User: The target is a DUF192 domain-containing protein from an unclassified Desulfotomaculum.

Target sequence: MYYLLIDPAKKTVLAENLQIASNPLQRMSGLLGKNYLPYGEGLLLVPCNSIHTFFMRFPIDILFLDRFYKVLRIVENLQPYRLALHLKAFQTVELPAGTVCKLNTEVGSNLTLLKN

Starting nanobody: QVQLQESGGGLVQAGGSLRLSCAASGNVSSINYMGWYRQAPGKERELVASINDIGTTNYADSVKGRFTISRDNAKNTVYLQMNSLKPEDTAVYYCAAGTVRRVSGSSFGYEIYEYWGQGTQVTVSS

Computed backbone of the complex, before any changes:
Amino acid sequence: MYYLLIDPAKKTVLAENLQIASNPLQRMSGLLGKNYLPYGEGLLLVPCNSIHTFFMRFPIDILFLDRFYKVLRIVENLQPYRLALHLKAFQTVELPAGTVCKLNTEVGSNLTLLKN
Amino acid sequence: QVQLQESGGGLVQAGGSLRLSCAASGNVSSINYMGWYRQAPGKERELVASINDIGTTNYADSVKGRFTISRDNAKNTVYLQMNSLKPEDTAVYYCAAGTVRRVSGSSFGYEIYEYWGQGTQVTVSS
Repeated sequence: MYYLLIDPAKKTVLAENLQIASNPLQRMSGLLGKNYLPYGEGLLLVPCNSIHTFFMRFPIDILFLDRFYKVLRIVENLQPYRLALHLKAFQTVELPAGTVCKLNTEVGSNLTLLKN
Repeated sequence: QVQLQESGGGLVQAGGSLRLSCAASGNVSSINYMGWYRQAPGKERELVASINDIGTTNYADSVKGRFTISRDNAKNTVYLQMNSLKPEDTAVYYCAAGTVRRVSGSSFGYEIYEYWGQGTQVTVSS
């Protein structure tokens, strides 16, 4: 099932086809095996406060969120073979690299999910 | 068009409780999320709480643990239960309803529009 991820205050759409990875195997595999992540796609890992890009083939943008979808930390253009974490995060969004810059997403933004 | 009618505001002493209601009418099937904002004199309007069509809620940090948003889908109404009220909660509270629709011809073309109620005054005395 796919979701829209939006920022109502900025009136921007961060992803139109966001998938949710909620079981341990889905969270572990993430985006592995893909050659790229198309603009408009994304992955929400829940629960999740840390991610790695080992063996990935492309960079991504990362949003660390609290349980109410408030942006706590942003890591733009995270390259393959790296780690990122935010211990207070409840969940994490992976987006195509450049999404945050294009949409001017900020720490403190209150995001929401909608059925697509 | 969507119309929003707020109710439940008033004067209450610190530590008290109020329950705000917001009933939506008109093209209610187009609503994707509803929420409450507040504006104190001389301040910018800020989000208090919101709820979307899958039940996901957002809260401002200043109200977490004290305020609860809920939705009655049958009545197209959202509620804000405000407990342990403080003088700094004094503001005009506005109901908002958001709609999101695809704009044809663009792969990422969505339009987000918000409808607003008239506001209801909440005053918390010390």

Model: All structures and outcomes here come from comparing computed models of the complex, not from measurements.

User: Numbering each chain sequentially, what does Y110I do to the nanobody?

Model: Y110, in CDR3, rests against target L4, V13 and E16. Predicted binding is essentially unchanged, so the starting design remains the reference. Isoleucine keeps V13 and E16 but loses L4, while binder Y33 and D53 pick up target L114 and K115, respectively. The aromatic ring may be dispensable.

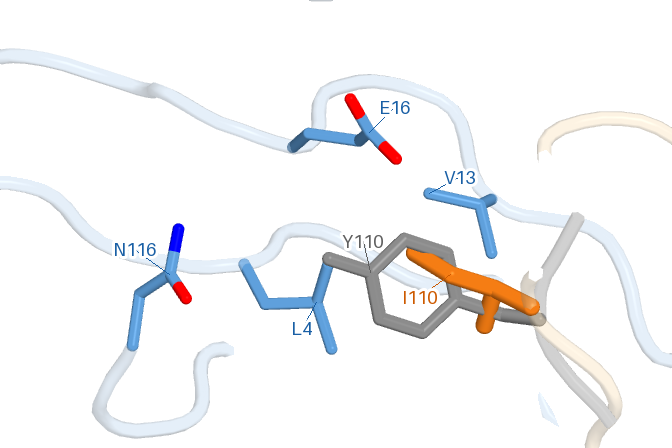
Y110I beside target L4, V13 and E16, with the old side chain gray, the new one orange and target residues blue. In every panel, a dashed line is a polar contact in that particular model; the discussion ignores those that don't recur across predictions.

User: What about E114D?

Model: E114 in CDR3 forms a salt bridge with target K11. The mutant comes out ahead in the prediction and becomes the reference. Aspartate makes the same bridge, so the contacts don't explain the gain, though a shorter side chain might give up less flexibility to form it.

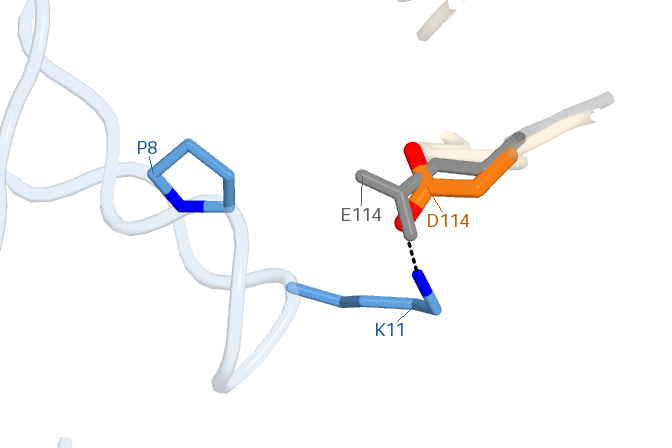
E114D with target P8 and K11.

User: And I54Y?

Model: I54 in CDR2 sits among target Y3, L113 and K115. Predicted binding is greatly reduced, and I54 stays. The nanobody can no longer be placed reliably on the target. Perhaps the larger, rigid ring doesn't fit the space that isoleucine fills.

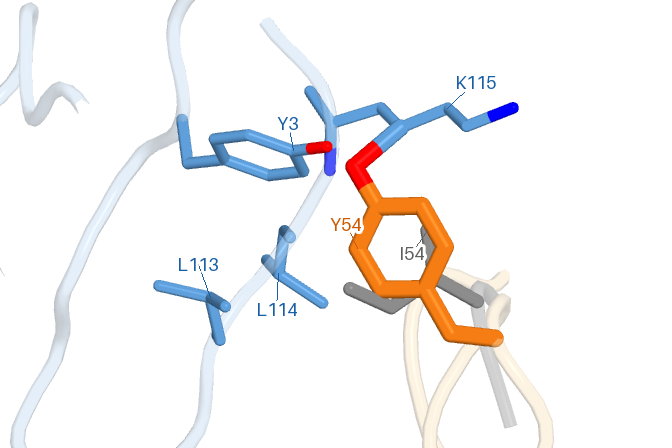
I54Y with target Y3, L113, L114 and K115.

User: How does N52Q+Y110F fare?

Model: N52 in CDR2 hydrogen-bonds to target T112 and the L113 backbone, and touches L114. Y110 contacts target L4, V13 and E16, with a hydrogen bond to E16 in this reference. The pair falls behind in the prediction and is dropped. Q52 touches T112 and L114 without the hydrogen bonds, and F110 loses V13 and the bond to E16. Lost polar contacts may matter, but this mutant alone can't separate the mutations.

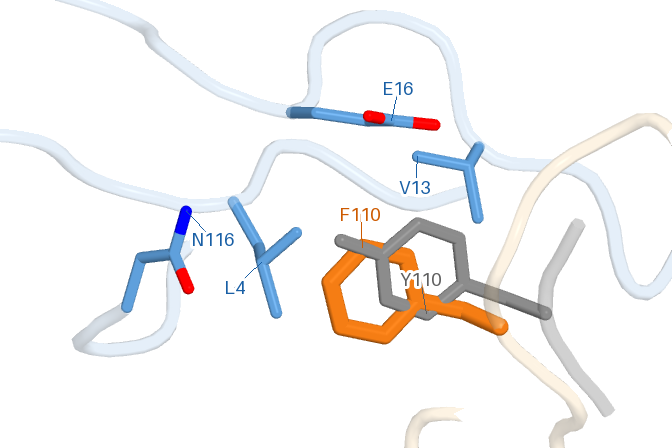
Y110F with target L4, V13 and E16.

User: What happens with F108L?

Model: F108 in CDR3 lies against target V13, Y39 and G40. Predicted binding is improved, making this the reference. Leucine keeps those neighbors, adds A15 and E16, and hydrogen-bonds to E16 through its own backbone. Binder S107 also bonds to the backbone of target Y39. Removing the bulky ring may let the loop settle more easily.

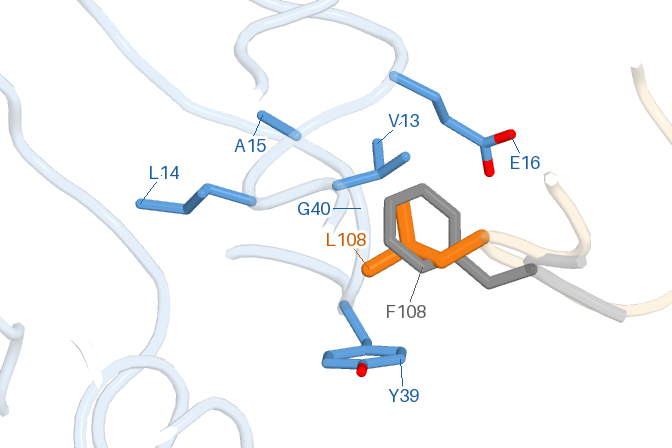
F108L with target V13, A15, E16, Y39 and G40.

User: What does Y59H do?

Model: Y59 in CDR2 leans on target F68. This mutant comes out behind in the prediction, so tyrosine stays. Histidine finds no stable contact, binder N58 trades its bond to the target L111 backbone for one to N110, and binder I54 loses target Y3. The smaller, more polar ring probably covers F68 less well.

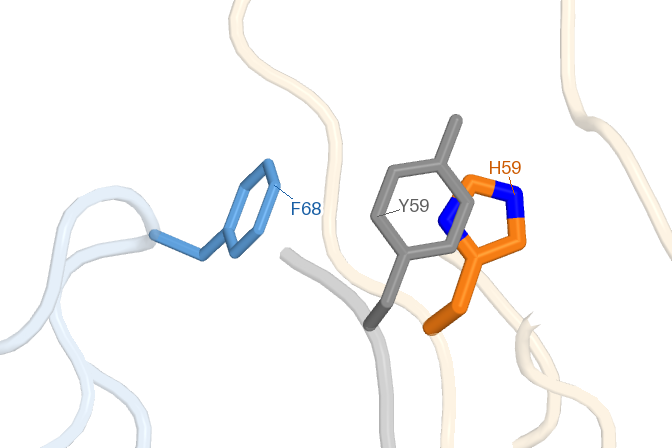
Y59H with target F68.

User: How about D53Y?

Model: D53 in CDR2 only grazes target L114 and K115. The prediction puts the mutant far behind, and it is set aside. There is no dependable bound arrangement to inspect, and the light original contacts don't explain such a drop. Aspartate may help shape the loop, or its charge may suit nearby K115.

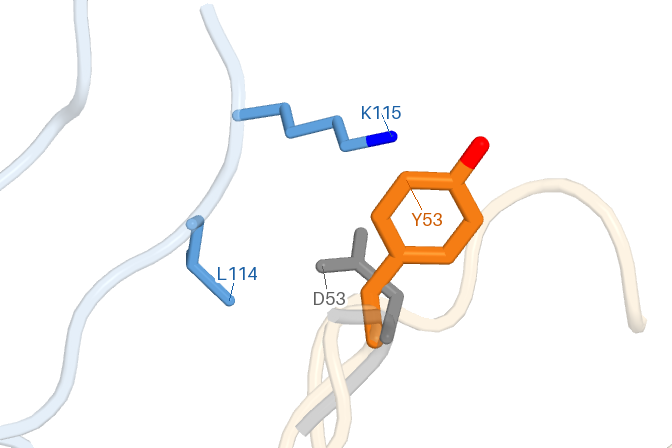
D53Y with target L114 and K115.

User: And V100F?

Model: V100 in CDR3 touches target L114. Predicted binding is sharply reduced, leaving the reference as it is. The modelled complex is too uncertain to assign new contacts, but a phenyl ring plausibly crowds a spot suited to a compact hydrophobic residue.

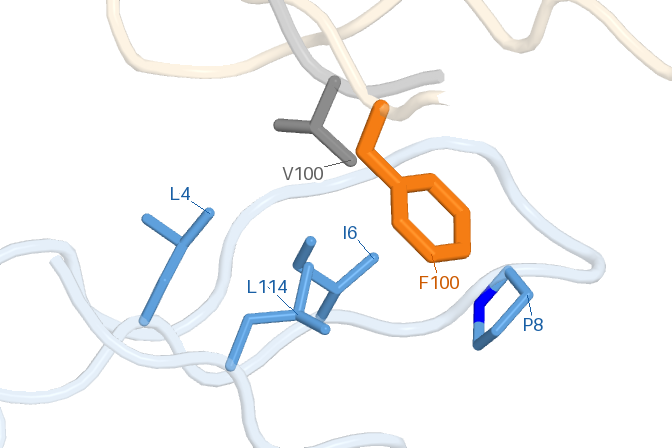
V100F with target L4, I6, P8 and L114.

User: What comes of Y33M?

Model: Y33 in CDR1 lies against target I6 and P8. The mutant lands far behind in the prediction and isn't kept. No trustworthy placement emerges. Flexible methionine may be unable to replace the broad, flat surface that an aromatic ring offers proline and isoleucine.

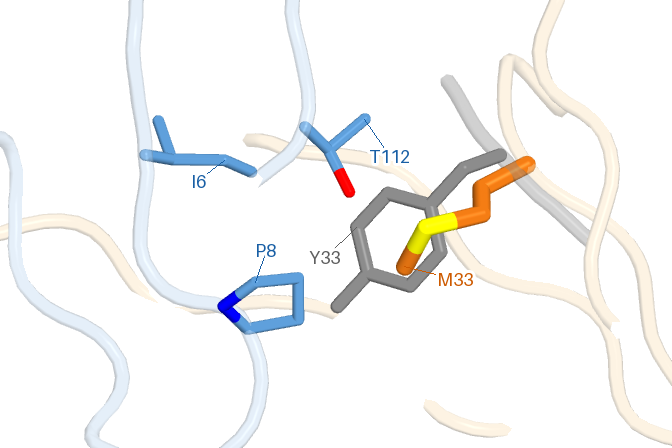
Y33M with target I6, P8 and T112.

User: What about N58Y?

Model: N58 in CDR2 hydrogen-bonds to the target backbone at F68 and L111. Predicted binding is much reduced, so N58 is retained. Tyrosine merely brushes target N110, while binder L47 loses N110 and binder Y59 loses F68. The short amide likely holds this region close to the target backbone in a way the long ring cannot.

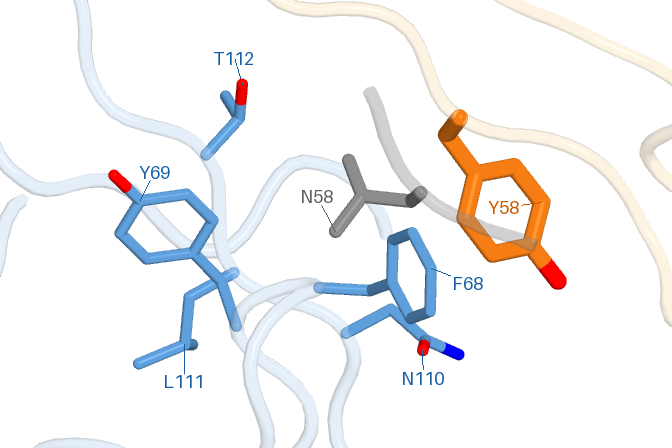
N58Y with target F68, N110 and L111.

User: How does T57L compare?

Model: T57 in CDR2 hardly reaches target F68. In the prediction the mutant comes out ahead, and it becomes the reference. Leucine settles against F68, binder I54 gains target L114, and binder T56 bonds to the target L113 backbone. A longer nonpolar side chain probably covers the phenyl ring better.

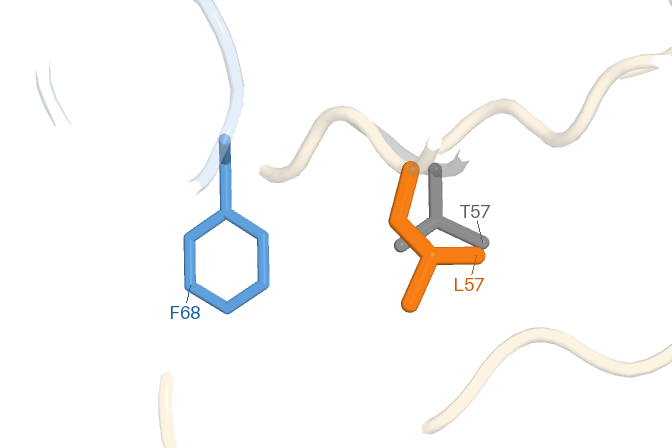
T57L with target F68.

User: What does N52S+T56A do?

Model: In CDR2, N52 bonds to target T112 and the L113 backbone and touches L114, while T56 contacts target Y69 and also bonds to the L113 backbone. Predicted binding is improved, and both mutations join the reference. S52 keeps only the L113 bond, and A56 only the Y69 contact. Binder Y33 and D53 gain target L114 as I54 loses it, and D53 bonds to the target K115 backbone. Smaller side chains may let the loop seat differently, but neither mutation can be credited alone.

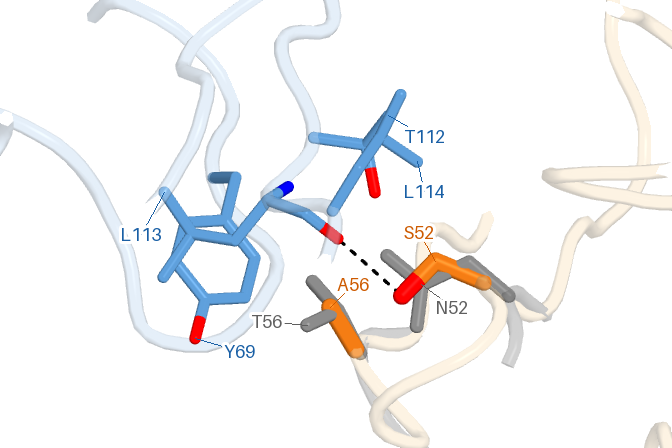
N52S+T56A with target Y69, T112, L113 and L114.

User: And Y110F by itself?

Model: Y110 still touches target L4, V13 and E16 and hydrogen-bonds to E16. Predicted binding is about the same, so Y110 stays. Phenylalanine keeps those neighbors without the bond, while binder S107 and L108 shed some contacts. The hydroxyl appears optional, which points to N52Q as the earlier pair's problem, although the reference has changed since then.

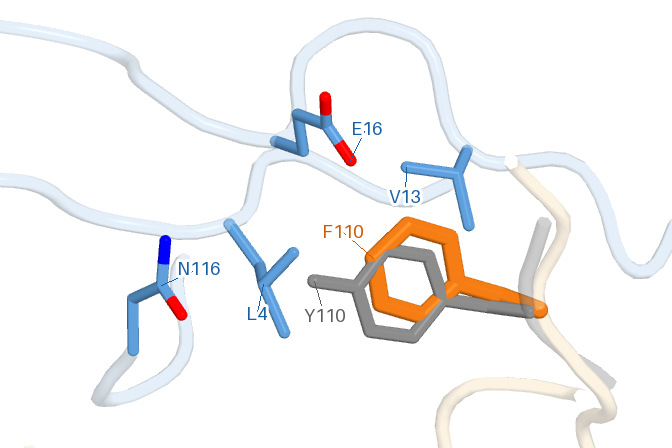
Y110F with target L4, V13, E16 and N116.

User: What happens with L108V?

Model: L108 in CDR3 touches target V13 through E16, Y39 and G40, and its backbone bonds to E16. The mutant comes out roughly level in the prediction, and leucine is retained. Valine loses that patch and only skims target K102, while binder S107 loses target Y39. The contacts don't explain this tolerance. The gain from F108L may owe more to removing phenylalanine than to leucine's packing.

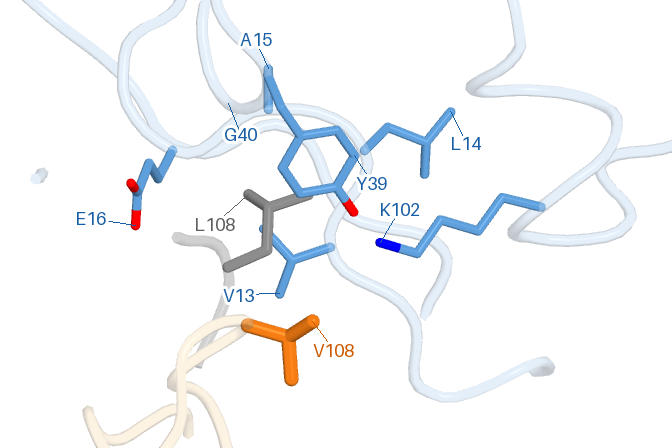
L108V with target V13, E16, Y39, G40 and K102.

User: How about I112Q?

Model: I112 in CDR3 contacts target I6, K11 and T12. Predicted binding is effectively unchanged, and the reference stands. Glutamine touches target P8 and K11 and bonds to the P8 backbone, while binder D114 loses its salt bridge to K11. The new polar contact may offset what is lost.

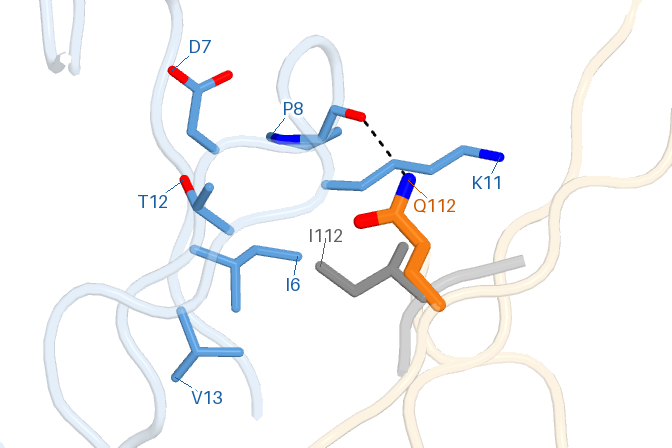
I112Q with target I6, P8, K11 and T12.

User: Which design is best overall?

Model: The one carrying N52S+T56A+T57L+F108L+E114D, which comes out far ahead of the start in the prediction and has a confidently modelled interface.

Its sequence: QVQLQESGGGLVQAGGSLRLSCAASGNVSSINYMGWYRQAPGKERELVASISDIGALNYADSVKGRFTISRDNAKNTVYLQMNSLKPEDTAVYYCAAGTVRRVSGSSLGYEIYDYWGQGTQVTVSS

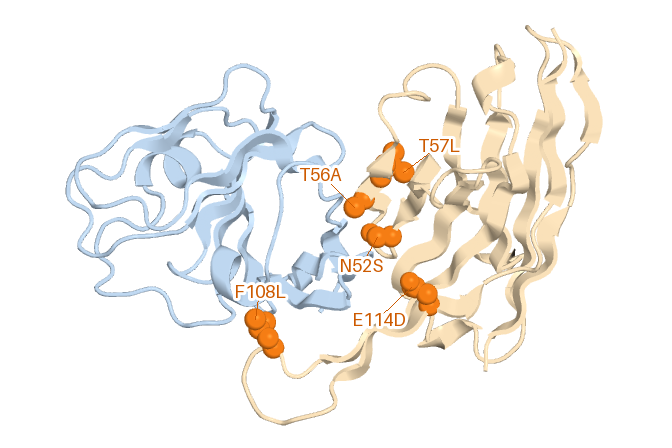
The final complex, with the target pale blue, the binder pale orange and side chains that differ from the start as orange spheres.

User: What does this target want from a binder?

Model: The predictions favor a close fit along the target's C-terminal stretch, L111 to K115. Short polar side chains at binder S52, D53 and N58 hydrogen-bond to its backbone, while aliphatic I54 and V100 rest against L113 and L114. They also favor aromatic Y33 over target I6 and P8, L57 and Y59 around target F68, and small A56 in combination with S52.

In CDR3, the predictions prefer an aliphatic residue to phenylalanine at 108, and aspartate to glutamate at 114, opposite target K11. Positions 110 and 112 tolerate the single mutations tried. Binder D61, K64 and R102 form modelled salt bridges with target K70, D66 and E16, respectively, but no mutant tests their importance.

The changes to avoid, by these predictions, are large aromatic residues at 53, 54, 58 or 100, methionine at 33, histidine at 59 and probably glutamine at 52.